A helical minibinder against a bacterial monooxygenase

The starting design is a minibinder of 74 residues that rests its third and fourth helices against an antibiotic biosynthesis monooxygenase from Eubacteriales.

Target sequence: MKAITFGILESKDGSEEALIKLIHEHMDAVKQQPGLKEGYVARAKGSPNKFLVASVWENEEAQQAAMVKLSGEPGAARNFLEMMQVLKGQPDFGNYLVESISKTPSE

Starting design: MKEEKVIEMFEEAVKDLEEGEREKALRELKREIKKAIEENGKLTKVQAVQIAIKILMANHPKAFFEFLMKLAKQ

In silico complex, binder last:
């Protein structure tokens, strides 16, 4: 069963580019992890300092293994602390188990 | 900042977890701290932060960001 890590992150005014740079640095590490199916970084329409970040994992075990490995990487604490300096507040962040998938029936 | 302060911020960050999950997180913290001291003779601030992130990021994302926000205010 696939798993999703999902977050909404909002930067302080004027820190939008600093935040998205830190998000991309994090996602560069995430995309190297076994079992990642795809990742998304999106900017909210009409809110230049608000971002959606999502990663889709082949299963919960891959998601958990990736989080454990990423937490142990050199500089991980520094990257998260830098991110906290530019965030407006606590992100809305969570891990989800996929209940269903809806796809175009083009098969 | 002292490593004891990091432990206090961890305890505050996990205070709103369900009681069983909070107790488990605190046991894991104690276990990892003891292991670090056995391996290195002491616990550094950097090690304490790394341990906290390891415990919180995968399983307690809300507490994880609460911990980071407290840490950033130091």
């Amino acid at each position: 069963m696939k798993a999703i890590t999902f977050g909404i992150l909002e930067s302080k005014d004027g820190s939008e580019e600093a935040l998205i740079k830190l998000i991309h640095e994090h996602m560069d590490a995430v995309k190297q992890q076994p079992g990642l199916k795809e990742g998304y970084v999106a900017r909210a329409k009409g809110s230049p300092n608000k971002f959606l970040v999502a990663s889709v994992w082949e299963n919960e075990e891959a998601q958990q293994a990736a989080m454990v490995k990423l937490s142990g990487e050199p500089g991980a604490a520094r990257n998260f602390l830098e991110m906290m300096q530019v965030l407006k507040g606590q992100p809305d962040f969570g891990n989800y188990l996929v209940e269903s998938i809806s796809k175009t029936p083009s098969e | 900042m002292k490593e004891e302060k990091v432990i206090e911020m961890f305890e505050e960050a996990v205070k709103d977890l369900e009681e069983g999950e909070r107790e488990k997180a605190l046991r894991e913290l104690k276990r990892e701290i003891k292991k670090a001291i056995e391996e290195n003779g002491k616990l550094t601030k950097v090690q304490a932060v790394q341990i906290a992130i390891k415990i919180l990021m995968a399983n307690h994302p809300k507490a994880f960001f609460e911990f980071l926000m407290k840490l950033a205010k130091q």

The binder's third helix lays Ile53 and Met57 against a helical stretch of the target running from Met67 to Phe80. Its fourth helix covers the target's Phe80, Leu81 and Met84, the loop at Gly89 to Pro91, and Phe93 on the following strand. All structures and binding outcomes here come from computation, not experiment. Substitutions always refer to the binder, and each variant is compared with the working design, the best so far.

The first variant, Pro61Leu/Phe64Tyr, alters two residues of the fourth helix that lie against the target's Phe93 and Phe80, respectively. It ranks far worse, and the model cannot place it reliably. Added bulk or a buried hydroxyl might disturb this aromatic region, but the two effects cannot be separated.

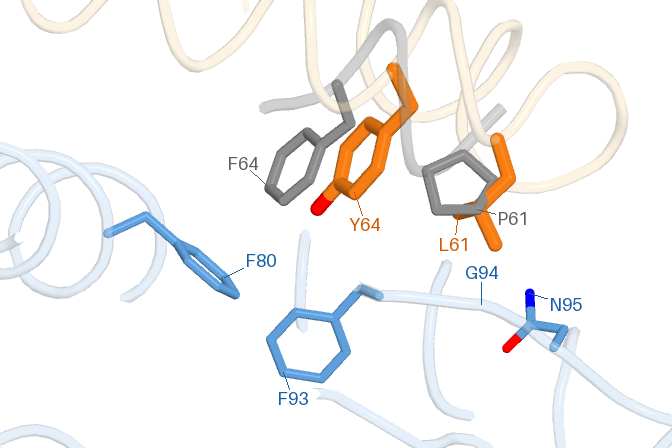
Pro61Leu/Phe64Tyr near Phe80 and Phe93, with old side chains in gray, new ones in orange and target residues in blue. The close-ups each come from a single predicted structure, whose polar contacts are dashed; a bond that most other predictions lack is treated as absent in the text.

In Gln47His/Met69Phe, the glutamine has no lasting contact with the target, while the methionine touches Gly89 and Gln90 in its loop. The variant is predicted to bind far more tightly and becomes the working design. Phe69 keeps those neighbors and adds the target's Met84, Leu87 and Pro91, while the binder's Val46 and Val49 also come into contact. A broad ring filling the corner between helix and loop is the likely explanation, since His47 makes no steady contact, though neither substitution is tested alone.

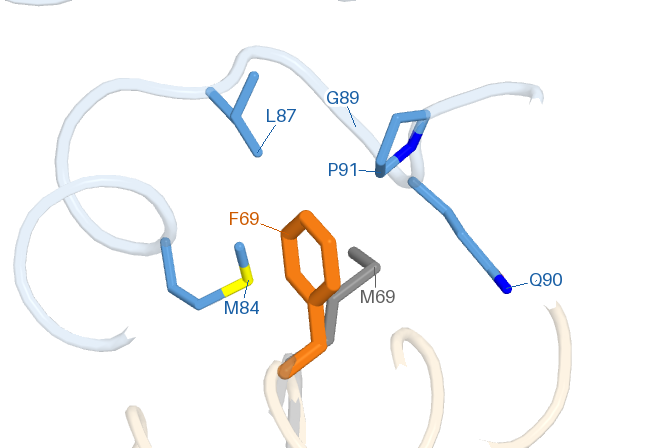
Met69Phe beside the target's Met84, Leu87, Gly89, Gln90 and Pro91.

Gln50Arg/Ile53Arg/Ala58Arg/Phe64Leu changes much of the binding face. Gln50 touches the target's Ser71, Ile53 its Ser71 and Phe80, and Phe64 its Phe80; Ala58, in the loop between the helices, meets its Gln64, Met67 and Asn95. The result is far inferior by the score. Arg50 and Arg58 form hydrogen bonds to the target's Gly72 backbone and Gln64, but Arg53 brings a charge beside its Leu70 and Phe80, and Leu64 loses steady contact. The new bonds probably cannot repay the damage to nonpolar packing.

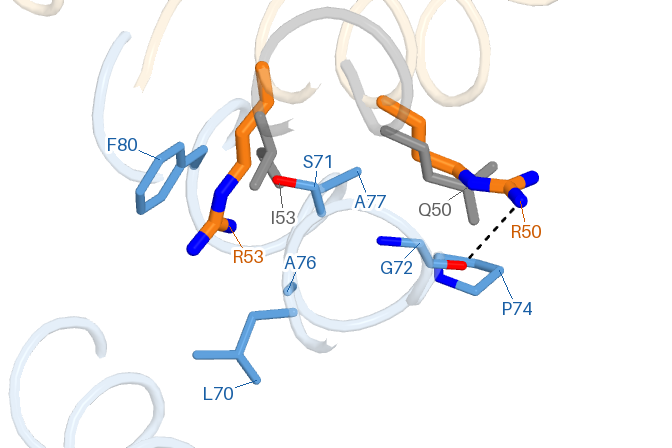
Ile53Arg and Gln50Arg near the target's Leu70, Ser71, Gly72, Pro74 and Phe80.

Gln50Met, on its own, replaces the amide resting on the target's Ser71 with a nonpolar chain. This variant scores far below the working design. Met50 touches the target's Gly72 instead, and the binder's Val46 and Val49 lose their hold on Pro74, Ala77 and Leu81. In this setting, methionine seems to unseat the early part of the third helix.

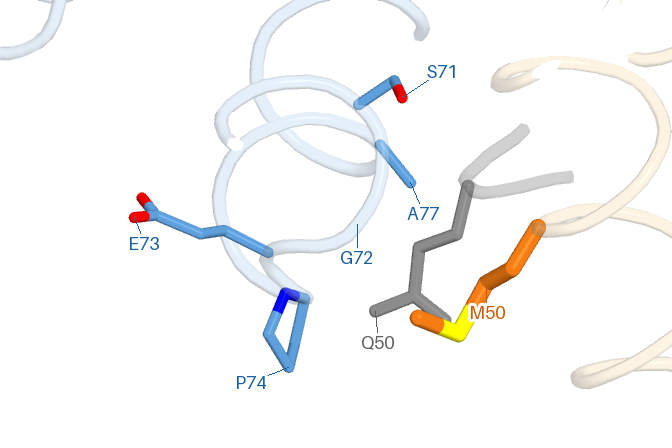
Gln50Met beside the target's Ser71, Gly72, Pro74 and Ala77.

Glu19Asp/Lys30Glu/Phe69Glu/Ala72Ser combines two positions on the second helix, which lack steady target contacts, with Phe69 in its corner and Ala72 against the target's Met84. The combination is computed to be strongly unfavorable. Glu69 and Ser72 only graze the target, and Val46 and Val49 again disengage. Putting polar groups in place of nonpolar ones near Met84 is the plausible cause.

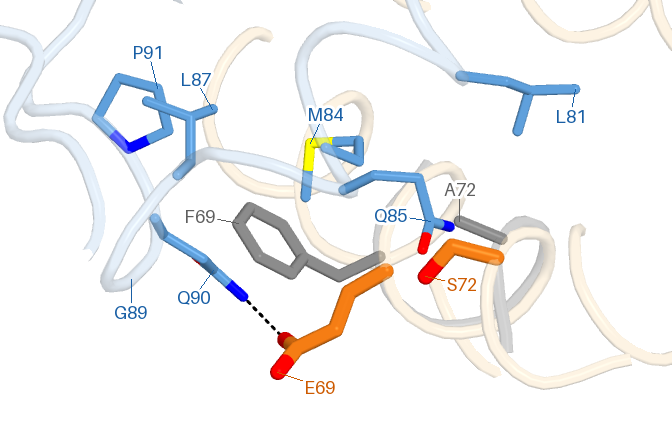
Phe69Glu and Ala72Ser near the target's Leu81, Met84, Gln85 and Gln90.

Gln50Met/Ile53Tyr/Lys62Gln/Glu66Arg replaces the two residues over the target's Ser71, of which Ile53 also meets Phe80, and two that just brush its Gln90. It ranks better, and all four substitutions are carried forward. Tyr53 spans the target's Met67, Leu70, Ser71 and Phe80, and Met50 now reaches Pro74 as well as Gly72. Gln62 hydrogen-bonds to the backbone of the target's Pro91 and Phe93, while Arg66 lies along Gln90. No single substitution can claim the gain, but methionine was costly alone, so its value appears to depend on its neighbors.

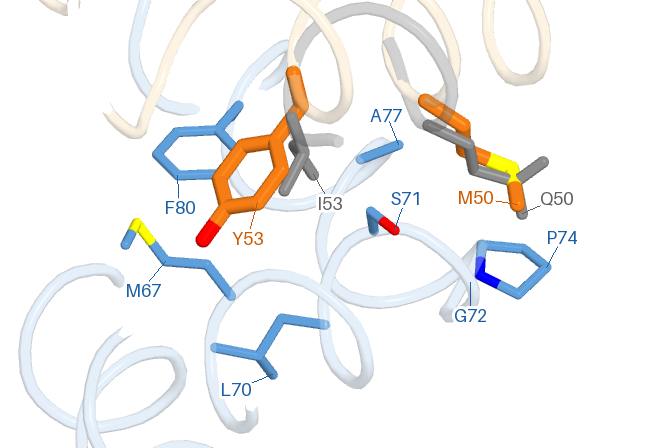
Ile53Tyr and Gln50Met along the target's Met67, Leu70, Ser71, Pro74 and Phe80.

Gln62His/Phe69Tyr exchanges that backbone-bonding glutamine and adds a hydroxyl to the ring beside the target's Met84 and loop. The score is essentially unchanged, and the working design stays. His62 touches the target's Asp92 without the former hydrogen bonds, and Tyr69 retains only Gln90. The contacts do not explain why these losses cost so little.

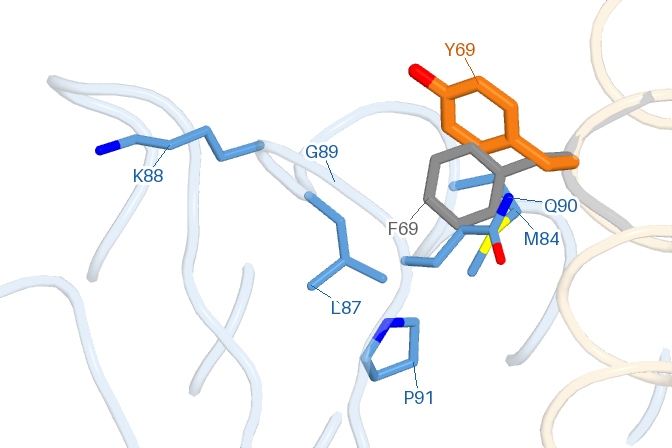
Phe69Tyr beside the target's Met84, Leu87, Gly89, Gln90 and Pro91.

In Met50Phe/Phe64Asp, the outgoing methionine covers the target's Gly72 and Pro74, and the outgoing phenylalanine meets its Phe80. Binding is predicted to be far weaker, with no dependable arrangement of the complex. Aspartate would be costly to bury against an aromatic ring, although the rigid bulk of Phe50 may contribute.

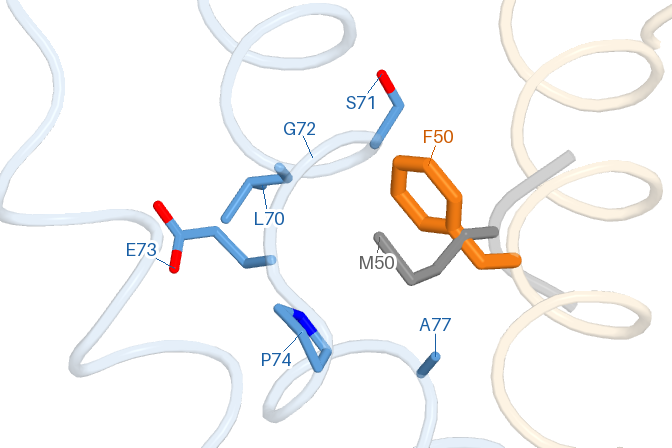
Met50Phe, laid onto the earlier design's pose, near the target's Ser71, Gly72 and Pro74.

Val46Glu changes a single residue on the third helix, one in contact with the target's Pro74 and Arg78. The variant ranks worse. Despite the prospect of a salt bridge with that arginine, Glu46 settles by the target's Ala77 and Leu81, and the binder's Met50 slips off Gly72 and Pro74. A compact nonpolar group apparently suits this spot better than a charge.

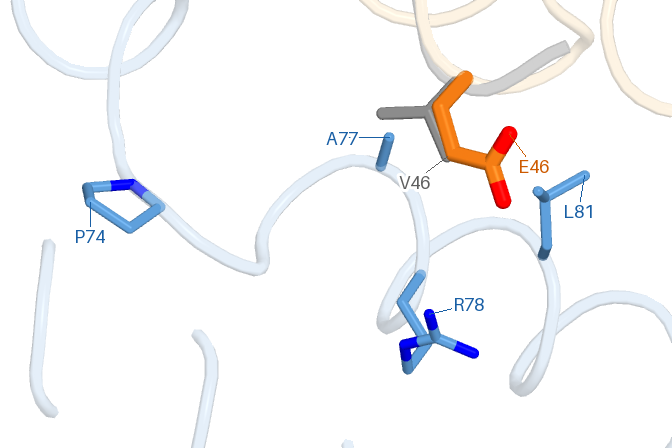
Val46Glu near the target's Pro74, Ala77, Arg78 and Leu81.

Tyr53His/Phe65Tyr swaps two rings: Tyr53, which stretches from the target's Met67 to Phe80, and Phe65, which touches its Phe80, Met84, Pro91 and Phe93. It scores level with the working design and is not adopted. His53 gives up Met67 but holds the target's Leu70, Ser71 and Phe80, and Tyr65 keeps the same partners as phenylalanine. The largely preserved packing probably accounts for the tolerance.

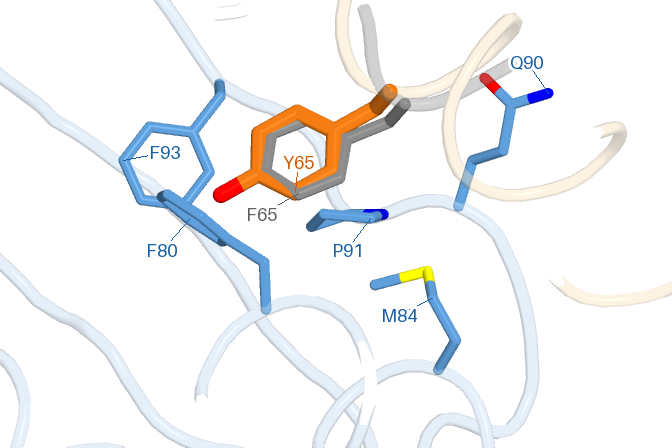
Phe65Tyr among the target's Phe80, Met84, Pro91 and Phe93.

Tyr53Met/Phe65Tyr/Phe69Val/Ala72Lys changes those same rings along with Phe69 and Ala72, both of which touch the target's Met84. This variant is far inferior by the score, and its position on the target is uncertain. Since Tyr65 was tolerated before, suspicion falls on the loss of rings at 53 and 69 and on the long, charged lysine.

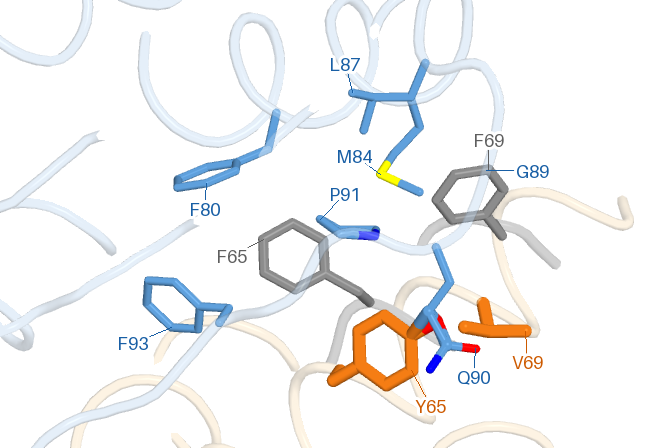
Phe65Tyr and Phe69Val near the target's Phe80, Met84, Pro91 and Phe93.

In Met50Pro/Pro61Tyr/Leu71His/Ala72Ile, Met50 starts out on the target's Gly72 and Pro74, Pro61 on its Phe93 and Ala72 on its Met84, while Leu71 has no consistent partner. The set is computed to be highly unfavorable and yields no trustworthy complex. Proline could distort the third helix, and larger residues at 61 and 72 could crowd the target, but the cause remains unresolved.

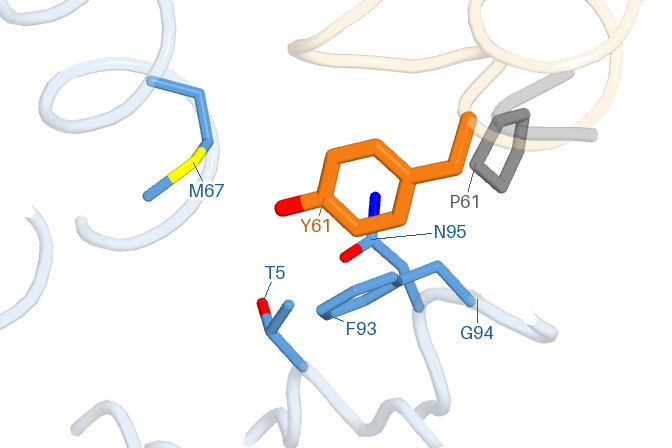
Pro61Tyr near the target's Thr5, Met67, Phe93 and Gly94.

Glu23Lys/Tyr53His pairs a charge reversal at a noncontacting position on the second helix with replacement of the tyrosine over the target's Met67, Leu70, Ser71 and Phe80. It ranks about the same and is set aside. Lys23 finds no steady partner, and His53 again keeps all but Met67, suggesting that a smaller ring is sufficient here.

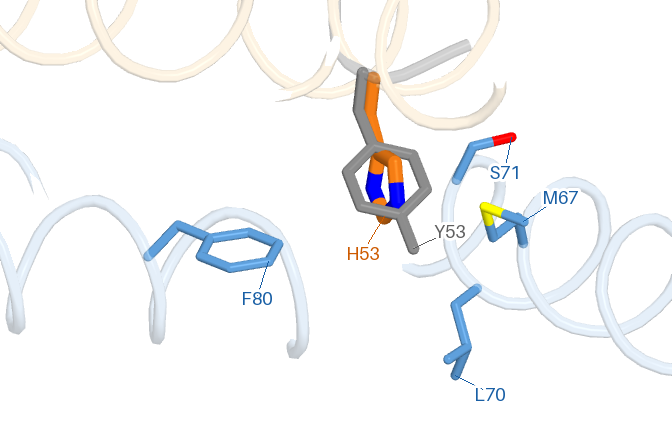
Tyr53His beside the target's Met67, Leu70, Ser71 and Phe80.

Phe65Ala removes the ring lying among the target's Phe80, Met84, Pro91 and Phe93. The variant is predicted to bind more tightly and becomes the working design. Ala65 touches only Pro91 and Phe93, and a few contacts elsewhere lapse. However, the binder's Phe64 now reaches the target's Phe93, Pro61 reaches Gly94, and Ala72 forms a backbone hydrogen bond to Gln85. A ring at 65, though tolerated, may keep the fourth helix from seating at its best.

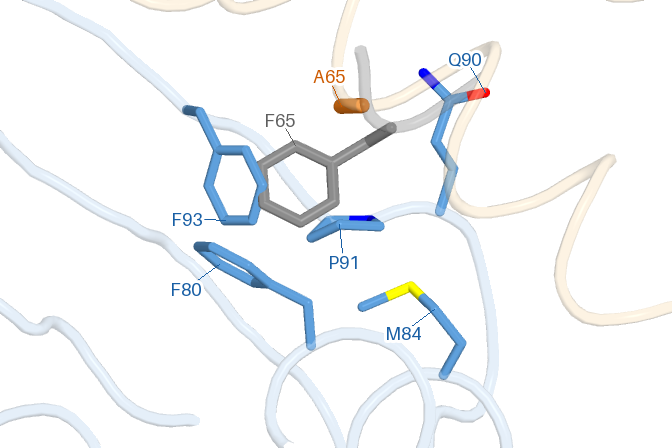
Phe65Ala among the target's Phe80, Met84, Pro91 and Phe93.

Met50Asn/Arg66His shortens the side chains that lie on the target's Gly72 and Pro74 and on its Gln90. It scores below the working design. His66 still touches Gln90, but Asn50 trades its predecessor's contacts for a hydrogen bond to the target's Ser71 backbone, and the binder's Tyr53, Lys54 and Ala58 each lose contact area. The new bond probably does not compensate for looser packing along the third helix.

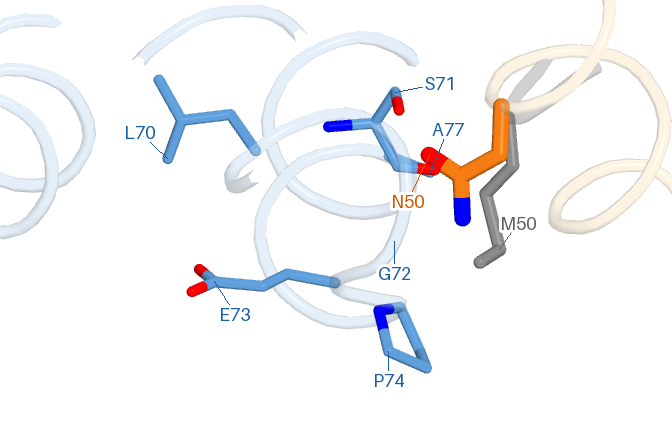
Met50Asn near the target's Ser71, Gly72 and Pro74.

Arg31Glu/Met50Gln/Tyr53Ile/Ala72Val restores the starting residues at 50 and 53, where methionine and tyrosine cover the target from Met67 to Phe80. It also changes the noncontacting Arg31 and enlarges Ala72, which meets the target's Met84 and Gln85. The variant ranks far worse. Gln50 has no stable partner, Ile53 reaches only the target's Ser71 and Ala77, and Val72 touches its Leu81, Met84 and Gln85 without the backbone hydrogen bond. Reduced coverage by the third helix and crowding at 72 are both plausible causes.

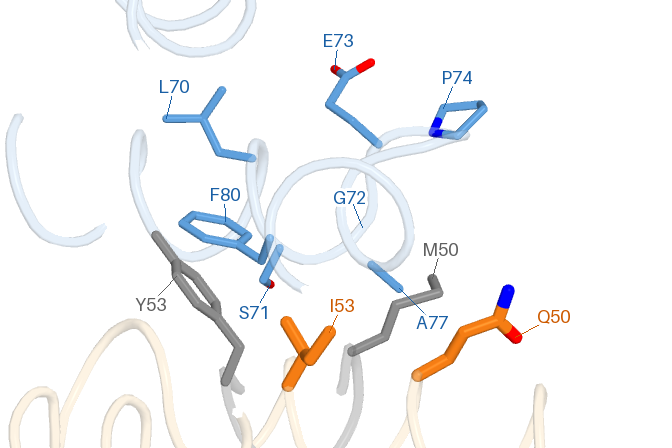
Tyr53Ile and Met50Gln near the target's Leu70, Ser71, Pro74, Ala77 and Phe80.

The best design overall carries Gln47His/Gln50Met/Ile53Tyr/Lys62Gln/Phe65Ala/Glu66Arg/Met69Phe. It ranks far better than the starting design, and its interface is predicted with confidence.

Final design: MKEEKVIEMFEEAVKDLEEGEREKALRELKREIKKAIEENGKLTKVHAVMIAYKILMANHPQAFARFLFKLAKQ

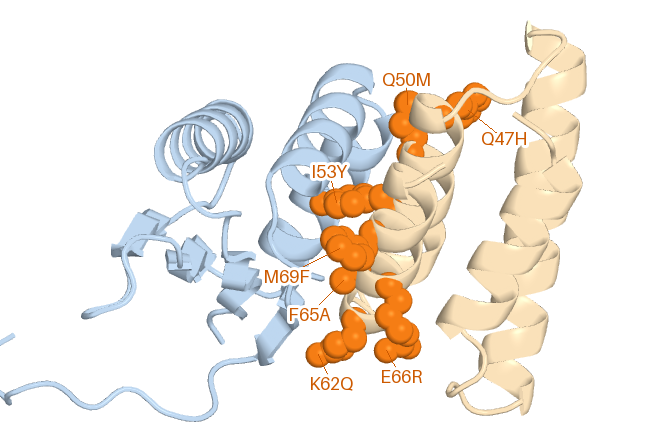
The final complex, with the target in pale blue, the binder in pale orange and side chains that differ from the start as orange spheres.

Against this target, the predictions favor a largely nonpolar face spread over two helices. On the third helix, they favor valine at 46 and 49 against the target's Pro74, Ala77 and Leu81, and a ring at 53, tyrosine or histidine, over its Leu70, Ser71 and Phe80. Methionine at 50 is favored only in company such as Tyr53. The binder's Met57 and Ala58 cover the target's Met67 and make backbone hydrogen bonds to its Asn95.

On the fourth helix, the favored pattern mixes large and small side chains. Phe64 and Leu68 cover the target's Phe80, and an aromatic residue at 69 lies beside its Gln90, while Pro61, Ala65 and Ala72 fit close to its Phe93, Pro91 and Met84. Every variant that replaces Pro61, Phe64 or Ala72 scores far lower, though always alongside other substitutions. The predictions argue against glutamate at 46, against charges in place of the rings at 53, 64 and 69, and against giving up nonpolar packing for an extra hydrogen bond. Position 65 suggests that a side chain with many contacts may still be worth trimming if its neighbors then fit better.